# Reshaping a nanobody against a streptococcal helix-turn-helix protein

The surface covered by this nanobody ran along a helix near the target's N-terminus and across to a second patch, where a later helix gave way to a loop. It was rich in lysine and arginine, with a few hydrophobic side chains among them. The target was a helix-turn-helix family protein from Streptococcus, or possibly one domain of it.

Target sequence: MDEKKRMQIIAENITHFRKQRGITQKELAKEVGITASTMTDYMKLRSAPSFGVIQKLADYFGVKKSDIDTTFKEESINSLSDAPDLLTQQITNTARKLSPENKKIVLRTSEDLLKEQKNEEETKKKRR

Starting nanobody: EVQLVESGGGLVQAGGSLRLSCVASGITISDSVLAWYRQPPGNERDWVATINDYWTNYADSVKGRFTVSRDNAKNTLYLQMNSLEPEDTATYYCWDLMNDIWGQGTLVTVSS

Predicted structure:
């Protein structure tokens, strides 16, 4: 994904979440601790927000950083420094101790749940 | 109130050209970021091209064939489409990113 498209996706997502809250760009800038002119630069696609600003936006909107800037998903994977969430870690640690037969049961159960989750996701609008 | 009105769509043979227009009112287009999207029949809406004060950008599928431009005096966004393919058949929408306003679209049909 090129940097121009990244800037566009970030601005689209900020606009989406901002409008859901019914606030102006100026009000959002104040909430996340940036100037109105800096917010305008983001919305006009002159520059992309820093990682710190993206985190503040995610915190304010109650969403993940990857819901604002999709490169965080790929960056996390590539860094290998990104630890799984605590629950995933607990599942992995428990599964490591299982017999081969019980590992297969856990895998099958996990695959069934994922299939069920994907069916539910197909009833929702894509990419917001 | 912001309004975007697309025009210029129609039926064209493969290999042909069309120029789409999007006339804006209620905004000055040089103060905003404008984009073209398209929705092929039975498919999701796809990004095509974006223009702002700093750059233009295109989806890989249209690079070298489509050109986005604007005429600030006429408050109009354009999409020049050359070397059209049947896969370019879609309803084309103009979008204002800053106001989150869509036009109603103009249909382009490319026959083989």
């Amino acid at each position: 994904m090129d940097e121009k498209k990244r800037m566009q996706i970030i601005a689209e997502n900020i606009t989406h979440f901002r409008k859901q809250r019914g606030i102006t760009q100026k009000e959002l800038a104040k909430e996340v601790g940036i100037t109105a002119s800096t917010m305008t630069d983001y919305m006009k696609l002159r520059s992309a927000p820093s990682f710190g600003v993206i985190q503040k936006l995610a915190d304010y909107f109650g969403v993940k950083k990857s819901d604002i800037d999709t490169t965080f998903k790929e960056e996390s994977i590539n860094s290998l420094s990104d630890a799984p969430d605590l629950l995933t870690q607990q599942i992995t640690n428990t599964a490591r101790k299982l017999s081969p037969e019980n590992k297969k049961i856990v895998l099958r159960t996990s695959e069934d749940l994922l299939k069920e989750q994907k069916n539910e996701e197909e009833t929702k609008k894509k990419r917001r | 109130e912001v309004q975007l009105v697309e025009s210029g769509g129609g039926l064209v043979q493969a290999g042909g050209s069309l120029r789409l227009s999007c006339v804006a009112s209620g905004i000055t287009i040089s103060d905003s970021v404008l984009a073209w999207y398209r929705q092929p029949p039975g498919n999701e809406r796809d990004w095509v091209a974006t223009i702002n004060d700093y750059w233009t950008n295109y989806a890989d599928s249209v690079k070298g064939r489509f050109t986005v431009s604007r005429d600030n005096a006429k408050n109009t966004l354009y999409l020049q489409m050359n070397s059209l393919e049947p896969e370019d058949t879609a309803t084309y929408y103009c979008w204002d990113l800053m106001n989150d306003i869509w036009g109603q679209g103009t249909l382009v049909t490319v026959s083989s």

All structures and outcomes here came from computational prediction, and none was checked by experiment. Residues are numbered sequentially along each chain, without an antibody numbering scheme. Every edit was made in the binder, and each variant was built on and compared with the current lead, initially the starting nanobody.

## L97I

Leu97, in the binder's CDR3, rested against Ala11 and Glu12 on the target's N-terminal helix. Replacing it with isoleucine left predicted binding essentially unchanged, and the edit was not kept. Ile97 preserved both contacts and also reached target Gln8. The two isomers probably covered this stretch of helix about equally well.

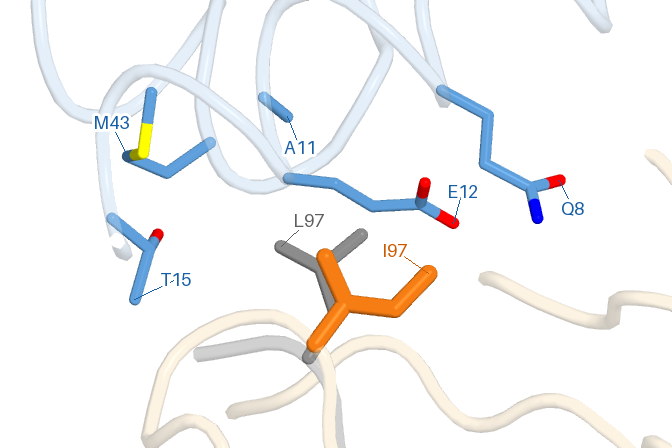
L97I beside target Gln8, Ala11 and Glu12, with the old side chain gray, the new one orange and target residues blue. Each close-up shows one of several predicted models, with close polar atoms joined by dashes; the text counts only contacts that most of the models share.

## T56W + L97N + N99E

The backbones of binder Thr56 (CDR2) and Asn99 (CDR3) hydrogen-bonded to target Lys4 and Lys19, respectively, while Leu97 lay on the helix between those lysines. This variant scored far below the current lead and was dropped. It could not be placed reliably on the target. Losing the hydrophobic side chain at 97 may have hurt, but so may either accompanying edit.

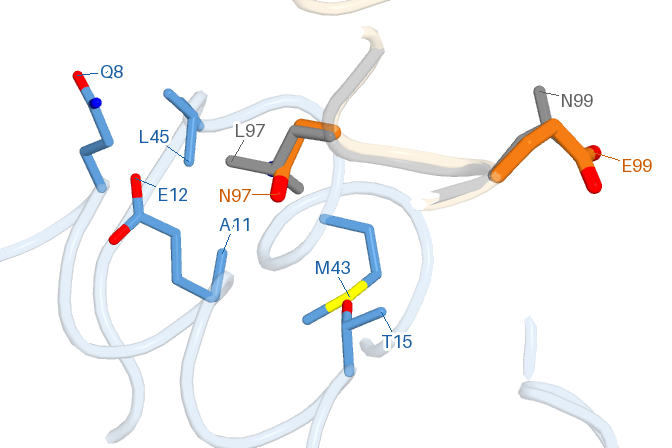
L97N and N99E overlaid on the lead's pose, with target Gln8, Ala11, Glu12 and Thr15.

## V33F + N57H + M98N

Binder Val33 (CDR1) touched target Lys44 and Leu45, Asn57 (CDR2) hydrogen-bonded to Asp2 and leaned on Lys4, and Met98 (CDR3) lay against Met43 and Lys44. Predicted binding was much weaker after the three edits, so the lead stood. No dependable pose emerged. Phenylalanine might have crowded the space that valine filled, although its effect was not isolated.

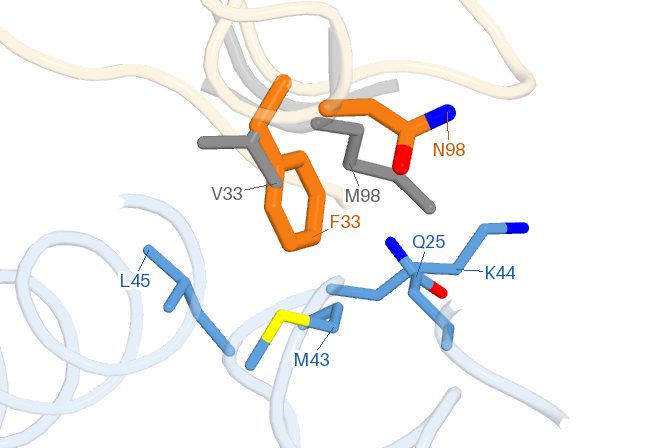
V33F and M98N superimposed on the lead's pose near target Met43, Lys44 and Leu45.

## D31H + N52S + D53V

These binder positions had little direct contact: Asp31 (CDR1) grazed target Lys44, Asn52 (CDR2) brushed Lys44 and Leu45, and Asp53 had no consistent partner. Together the edits were predicted to impair binding severely, and they were discarded. The binding arrangement became uncertain, which such sparse contacts did not explain. Removing two negative charges near a basic patch, or disturbing the shape of CDR2, could have contributed.

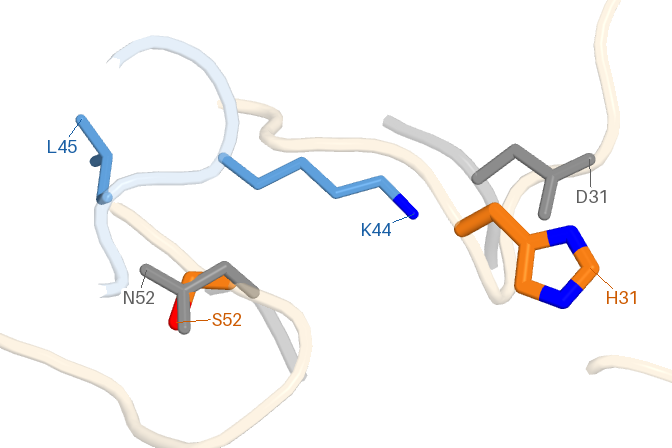
N52S and D31H set onto the lead's pose beside target Lys44 and Leu45.

## W95N

Trp95, in the binder's CDR3, packed against target Glu12. The asparagine variant scored below the current lead and was set aside. It yielded no trustworthy pose. A small amide probably could not replace the broad indole surface, which may also have supported the neighbouring binder residues.

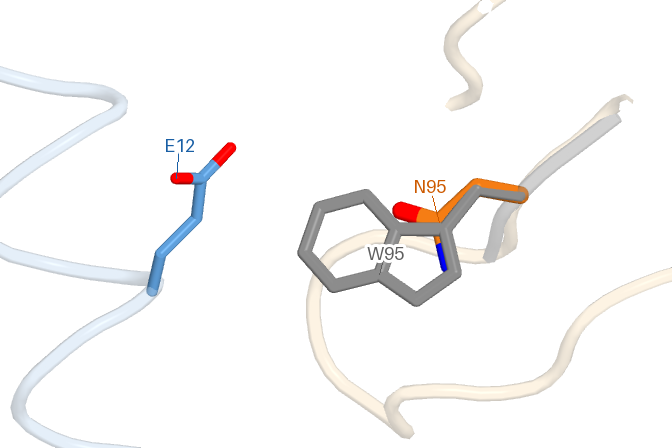
W95N overlaid on the lead's pose next to target Glu12.

## D31W

Binder Asp31, in glancing contact with target Lys44, became tryptophan. Predicted binding was about the same, and the lead was retained. Trp31 also only skimmed Lys44, while binder Trp55 lost its hydrogen bond to the backbone of target Leu45. Position 31 apparently sat far enough toward the rim that a large ring found little to cover.

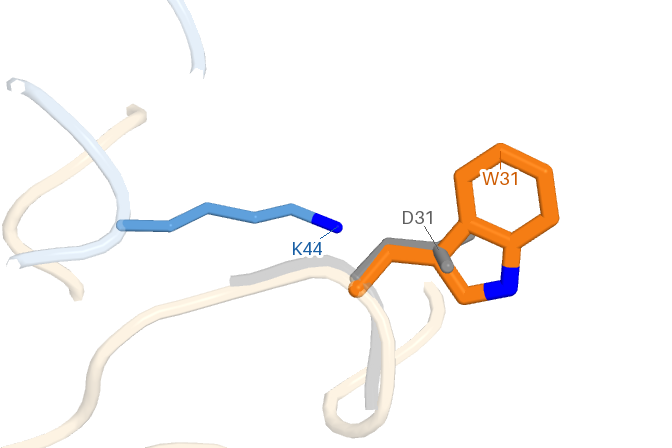
D31W near target Lys44, with the previous binder laid onto the variant's pose.

## M98H

Binder Met98, lying against target Met43 and Lys44, was exchanged for histidine. This single edit was predicted to impair binding greatly and was not adopted. With no reliable pose, the cause could only be inferred: a rigid ring may have fitted poorly where a flexible chain had lain.

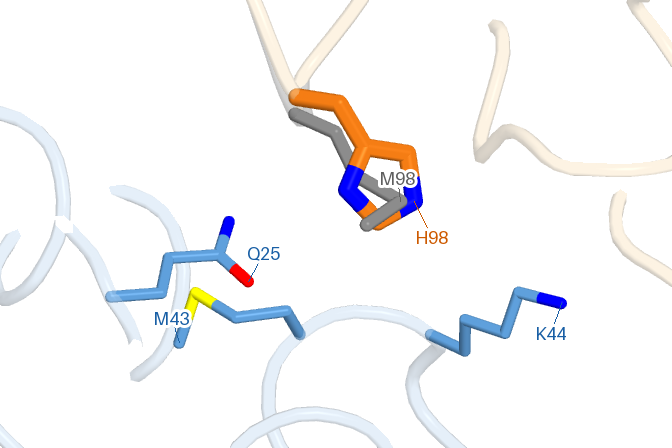
M98H placed on the lead's pose among target Gln25, Met43 and Lys44.

## D31E + N57Y + L97H

In the lead, binder Asp31 grazed target Lys44, Asn57 engaged Asp2 and Lys4, and Leu97 covered Ala11 and Glu12. The variant scored far below it and went no further. Its position on the target was unresolved. Since position 31 had tolerated tryptophan, the new rings at 57 and 97 were likelier causes than the conservative D31E.

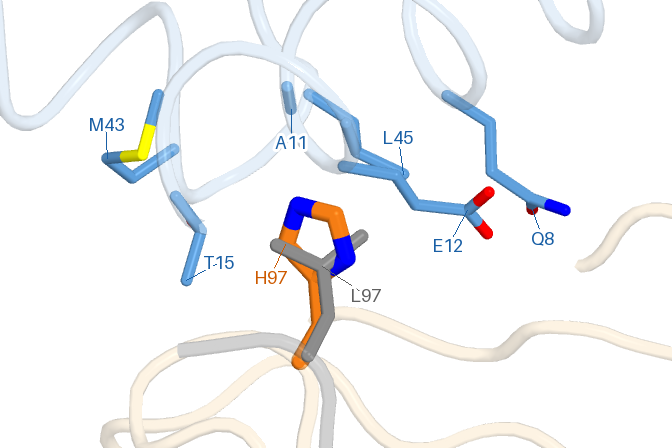
L97H with target Gln8, Ala11, Glu12 and Thr15.

## N57Q

Binder Asn57 hydrogen-bonded to target Asp2 and rested on Lys4; glutamine offered the same amide on a chain one carbon longer. Predicted binding became much weaker, and the lead remained. No convincing pose was found. The extra length may have put the amide where it fitted poorly, a reminder that similar chemistry does not guarantee similar geometry.

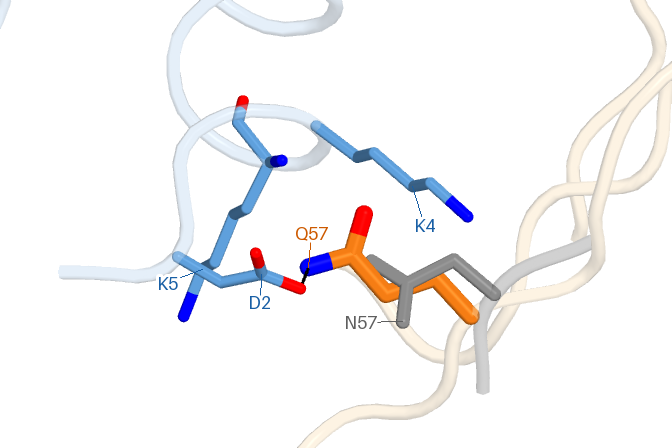
N57Q alongside target Asp2, Lys4 and Lys5.

## T50I + D53S + D100K

Binder Thr50 (CDR2) both packed against and hydrogen-bonded to target Gln8, Asp53 lacked a steady contact, and Asp100 (CDR3) touched Thr15 and formed a salt bridge with Lys19. The combination scored far below the current lead and was rejected. The complex could not be modelled with confidence. Isoleucine removed a hydrogen-bonding hydroxyl and lysine reversed a complementary charge, so either could plausibly have been costly.

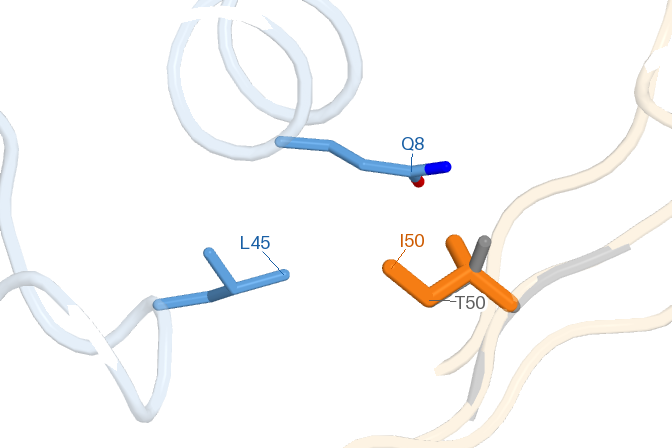
T50I superimposed on the lead's pose near target Gln8 and Leu45.

## N52Q

Binder Asn52, which only brushed target Lys44 and Leu45, was lengthened to glutamine. Predicted binding was far weaker, so asparagine stayed. The variant had no dependable pose. Those light contacts hardly accounted for the loss, but asparagine's exact size and polarity may have helped hold CDR2 in shape.

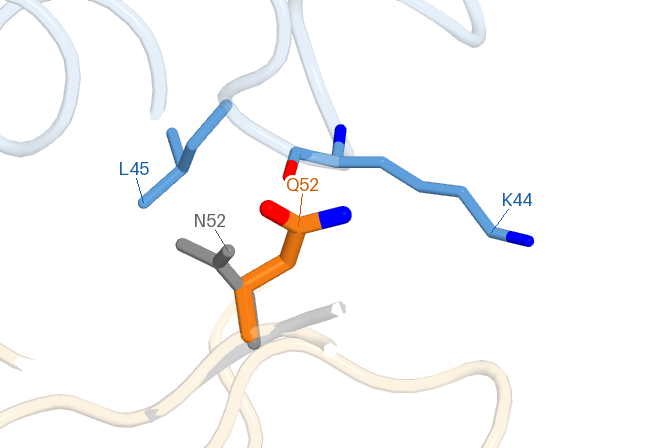
N52Q overlaid on the lead's pose by target Lys44 and Leu45.

## N99S

Binder Asn99 used its backbone to hydrogen-bond to target Lys19. With serine there, the variant scored level with the current lead and did not replace it. Ser99 made the same bond, which probably explained the tolerance, since a main-chain contact need not depend on a particular side chain.

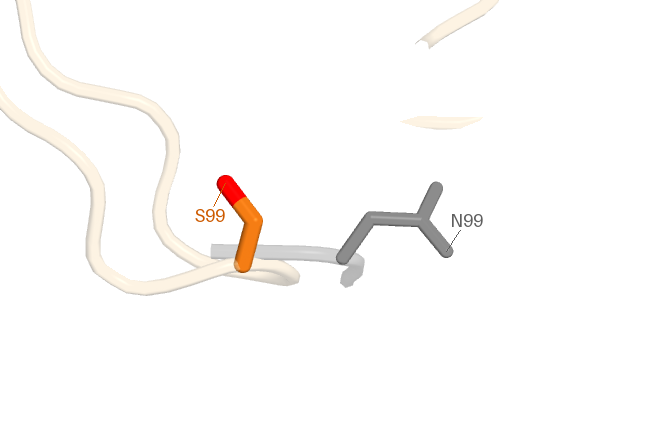
N99S, with no target residue close enough to be drawn.

## W55F + M98E + N99D

Binder Trp55 (CDR2) packed against target Lys4, Met7 and Leu45 and hydrogen-bonded to the Leu45 backbone. Met98 touched Met43 and Lys44, and the Asn99 backbone bonded to Lys19. The three edits made no appreciable difference to predicted binding, and the lead was unchanged.

Phe55 kept the packing without the hydrogen bond. Glu98 still touched Met43 and formed a salt bridge with Lys44, Asp99 retained the backbone bond, and the backbone of binder Asp31 gained a bond to Lys44. The level result could have concealed opposing effects.

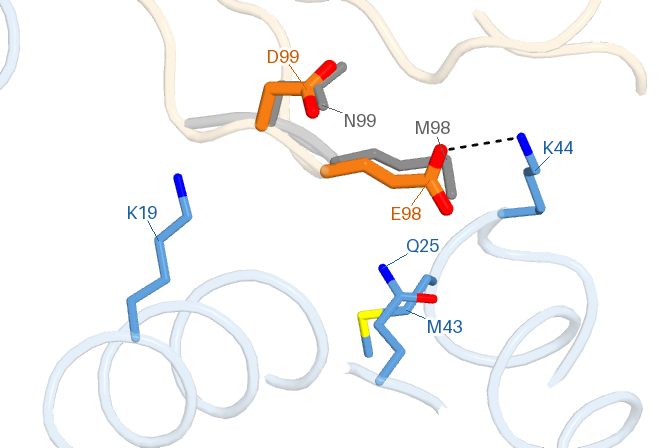
M98E and N99D with target Lys19, Met43 and Lys44, the previous binder laid onto the variant's pose.

## W55F

Here the only edit was at binder Trp55, with its ring against target Lys4, Met7 and Leu45 and its hydrogen bond to the Leu45 backbone. Predicted binding was stronger, and this variant became the current lead.

Phe55 touched all three residues but could not make the hydrogen bond. The backbone bonds from binder Thr56 to target Lys4 and from Asn99 to Lys19 also disappeared. The contacts alone therefore did not explain the gain, though the smaller ring may have settled better into this largely hydrophobic spot. By comparison, M98E and N99D together seemed to have cancelled that benefit in the preceding variant.

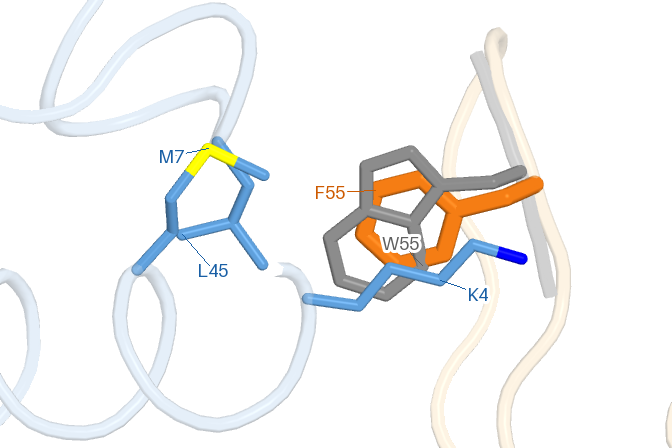
W55F among target Lys4, Met7 and Leu45.

## Y54R + N57L + M98N

In the new lead, binder Tyr54 (CDR2) packed against and hydrogen-bonded to target Arg46, and Asn57 still engaged Asp2 and Lys4. Met98 touched Met43 and Lys44, with a backbone bond to Gln25. The variant scored above the current lead and took its place, carrying all three edits forward with W55F.

Arg54 packed against Arg46 despite their like charges, perhaps helped by a new salt bridge between binder Asp53 and Arg46. Leu57 kept the Lys4 contact and gave up the bond to Asp2. Asn98 hydrogen-bonded to Gln25 and to the Met43 backbone, while its own backbone bonded to Arg18. The backbones of binder Leu97 and Asn99 gained bonds to Thr15 and Lys19, respectively.

This polar network offered a plausible explanation, but no single edit could be credited. M98N had also appeared in a much lower-scoring combination, so its surroundings probably mattered.

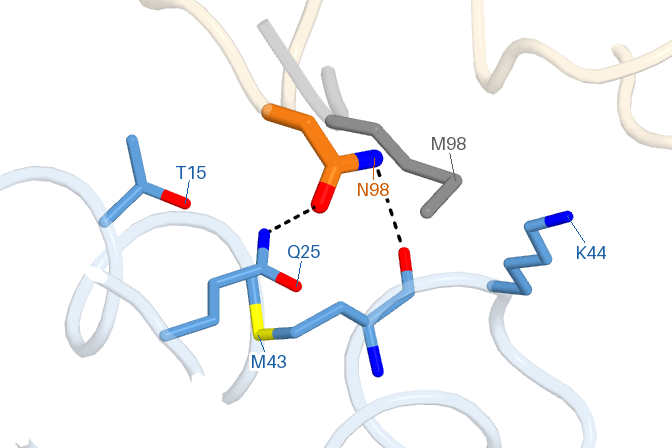
M98N with target Thr15, Gln25, Met43 and Lys44.

## N52D + F55M + N99R

Binder Asn52 now hydrogen-bonded to the backbone of target Lys44, Phe55 covered Lys4, Met7 and Leu45, and the Asn99 backbone bonded to Lys19. These edits were predicted to impair binding sharply and were not retained. No reliable pose remained. Losing the amide donor at 52, losing the ring at 55 and adding positive charge near Lys19 were all possible causes.

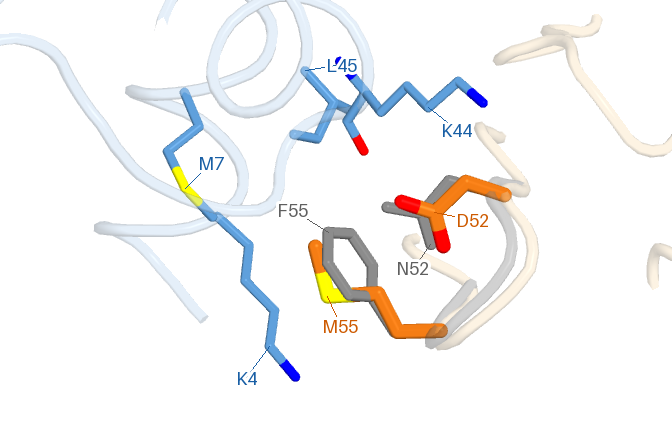
F55M and N52D laid onto the lead's pose near target Lys4, Met7, Lys44 and Leu45.

## D100R

Binder Asp100, by now touching target Lys19 without a salt bridge, became arginine. Predicted binding was weaker, and the lead held.

Arg100 spread across Thr15, His16 and Lys19, and binder Leu57 picked up target Lys5. However, Leu97 lost its bond to Thr15, and Asn98 lost those to Arg18 and Gln25. A long, positive side chain beside Lys19 may have nudged CDR3 out of its hydrogen-bonding arrangement.

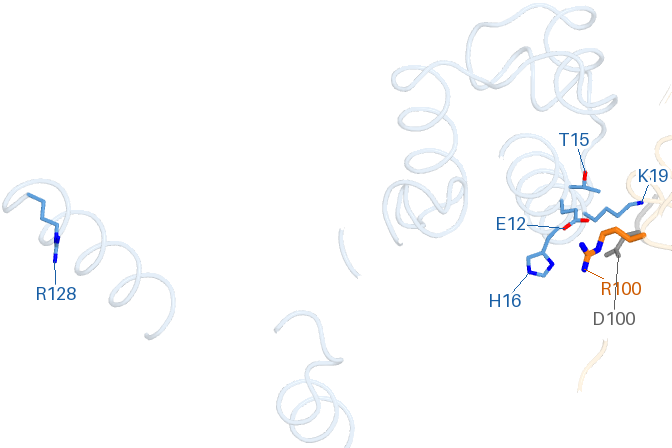
D100R beside target Thr15, His16 and Lys19.

## The final design and what this target wants

The best design combined Y54R + W55F + N57L + M98N. Its predicted binding was much stronger than the starting nanobody's, with moderate confidence in the modelled interface.

Final nanobody: EVQLVESGGGLVQAGGSLRLSCVASGITISDSVLAWYRQPPGNERDWVATINDRFTLYADSVKGRFTVSRDNAKNTLYLQMNSLEPEDTATYYCWDLNNDIWGQGTLVTVSS

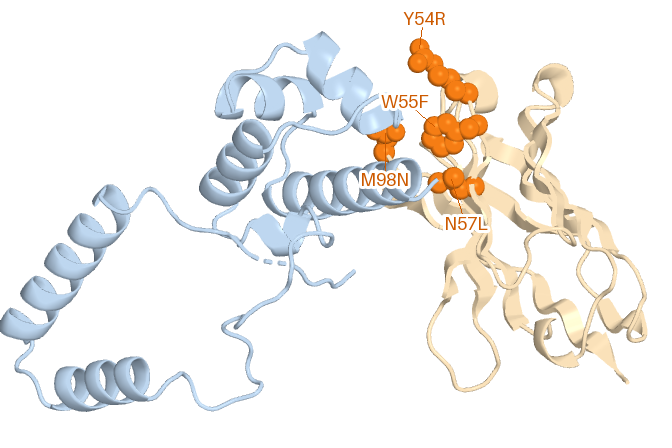
The whole final complex, with the target pale blue, the binder pale orange and side chains that differ from the start as orange spheres.

Along the target's N-terminal helix, the predictions favored a large aromatic at binder position 95 against Glu12 and a branched hydrophobic residue at 97 against Ala11 and Glu12. Binder Thr50 and framework Tyr37 supplied hydrogen bonds to Gln8 and Glu12, while framework Trp47 covered Lys5 and Gln8; none of these three was tested alone.

Where target Lys4, Met7 and Leu45 met, phenylalanine at binder position 55 was the clearest preference. Around target residues 43 to 46, the best model kept binder Val33, Asn52 and Asp53 and used Asn98 to link Met43 with Arg18 and Gln25. Asn98, Arg54 and Leu57 were supported only as a set.

Positions 31 and 99 tolerated some variation without gain. The predictions argued against glutamine at 52 or 57, asparagine at 95, histidine at 98 and arginine at 100, where aspartate was the better-scoring neighbour for target Lys19.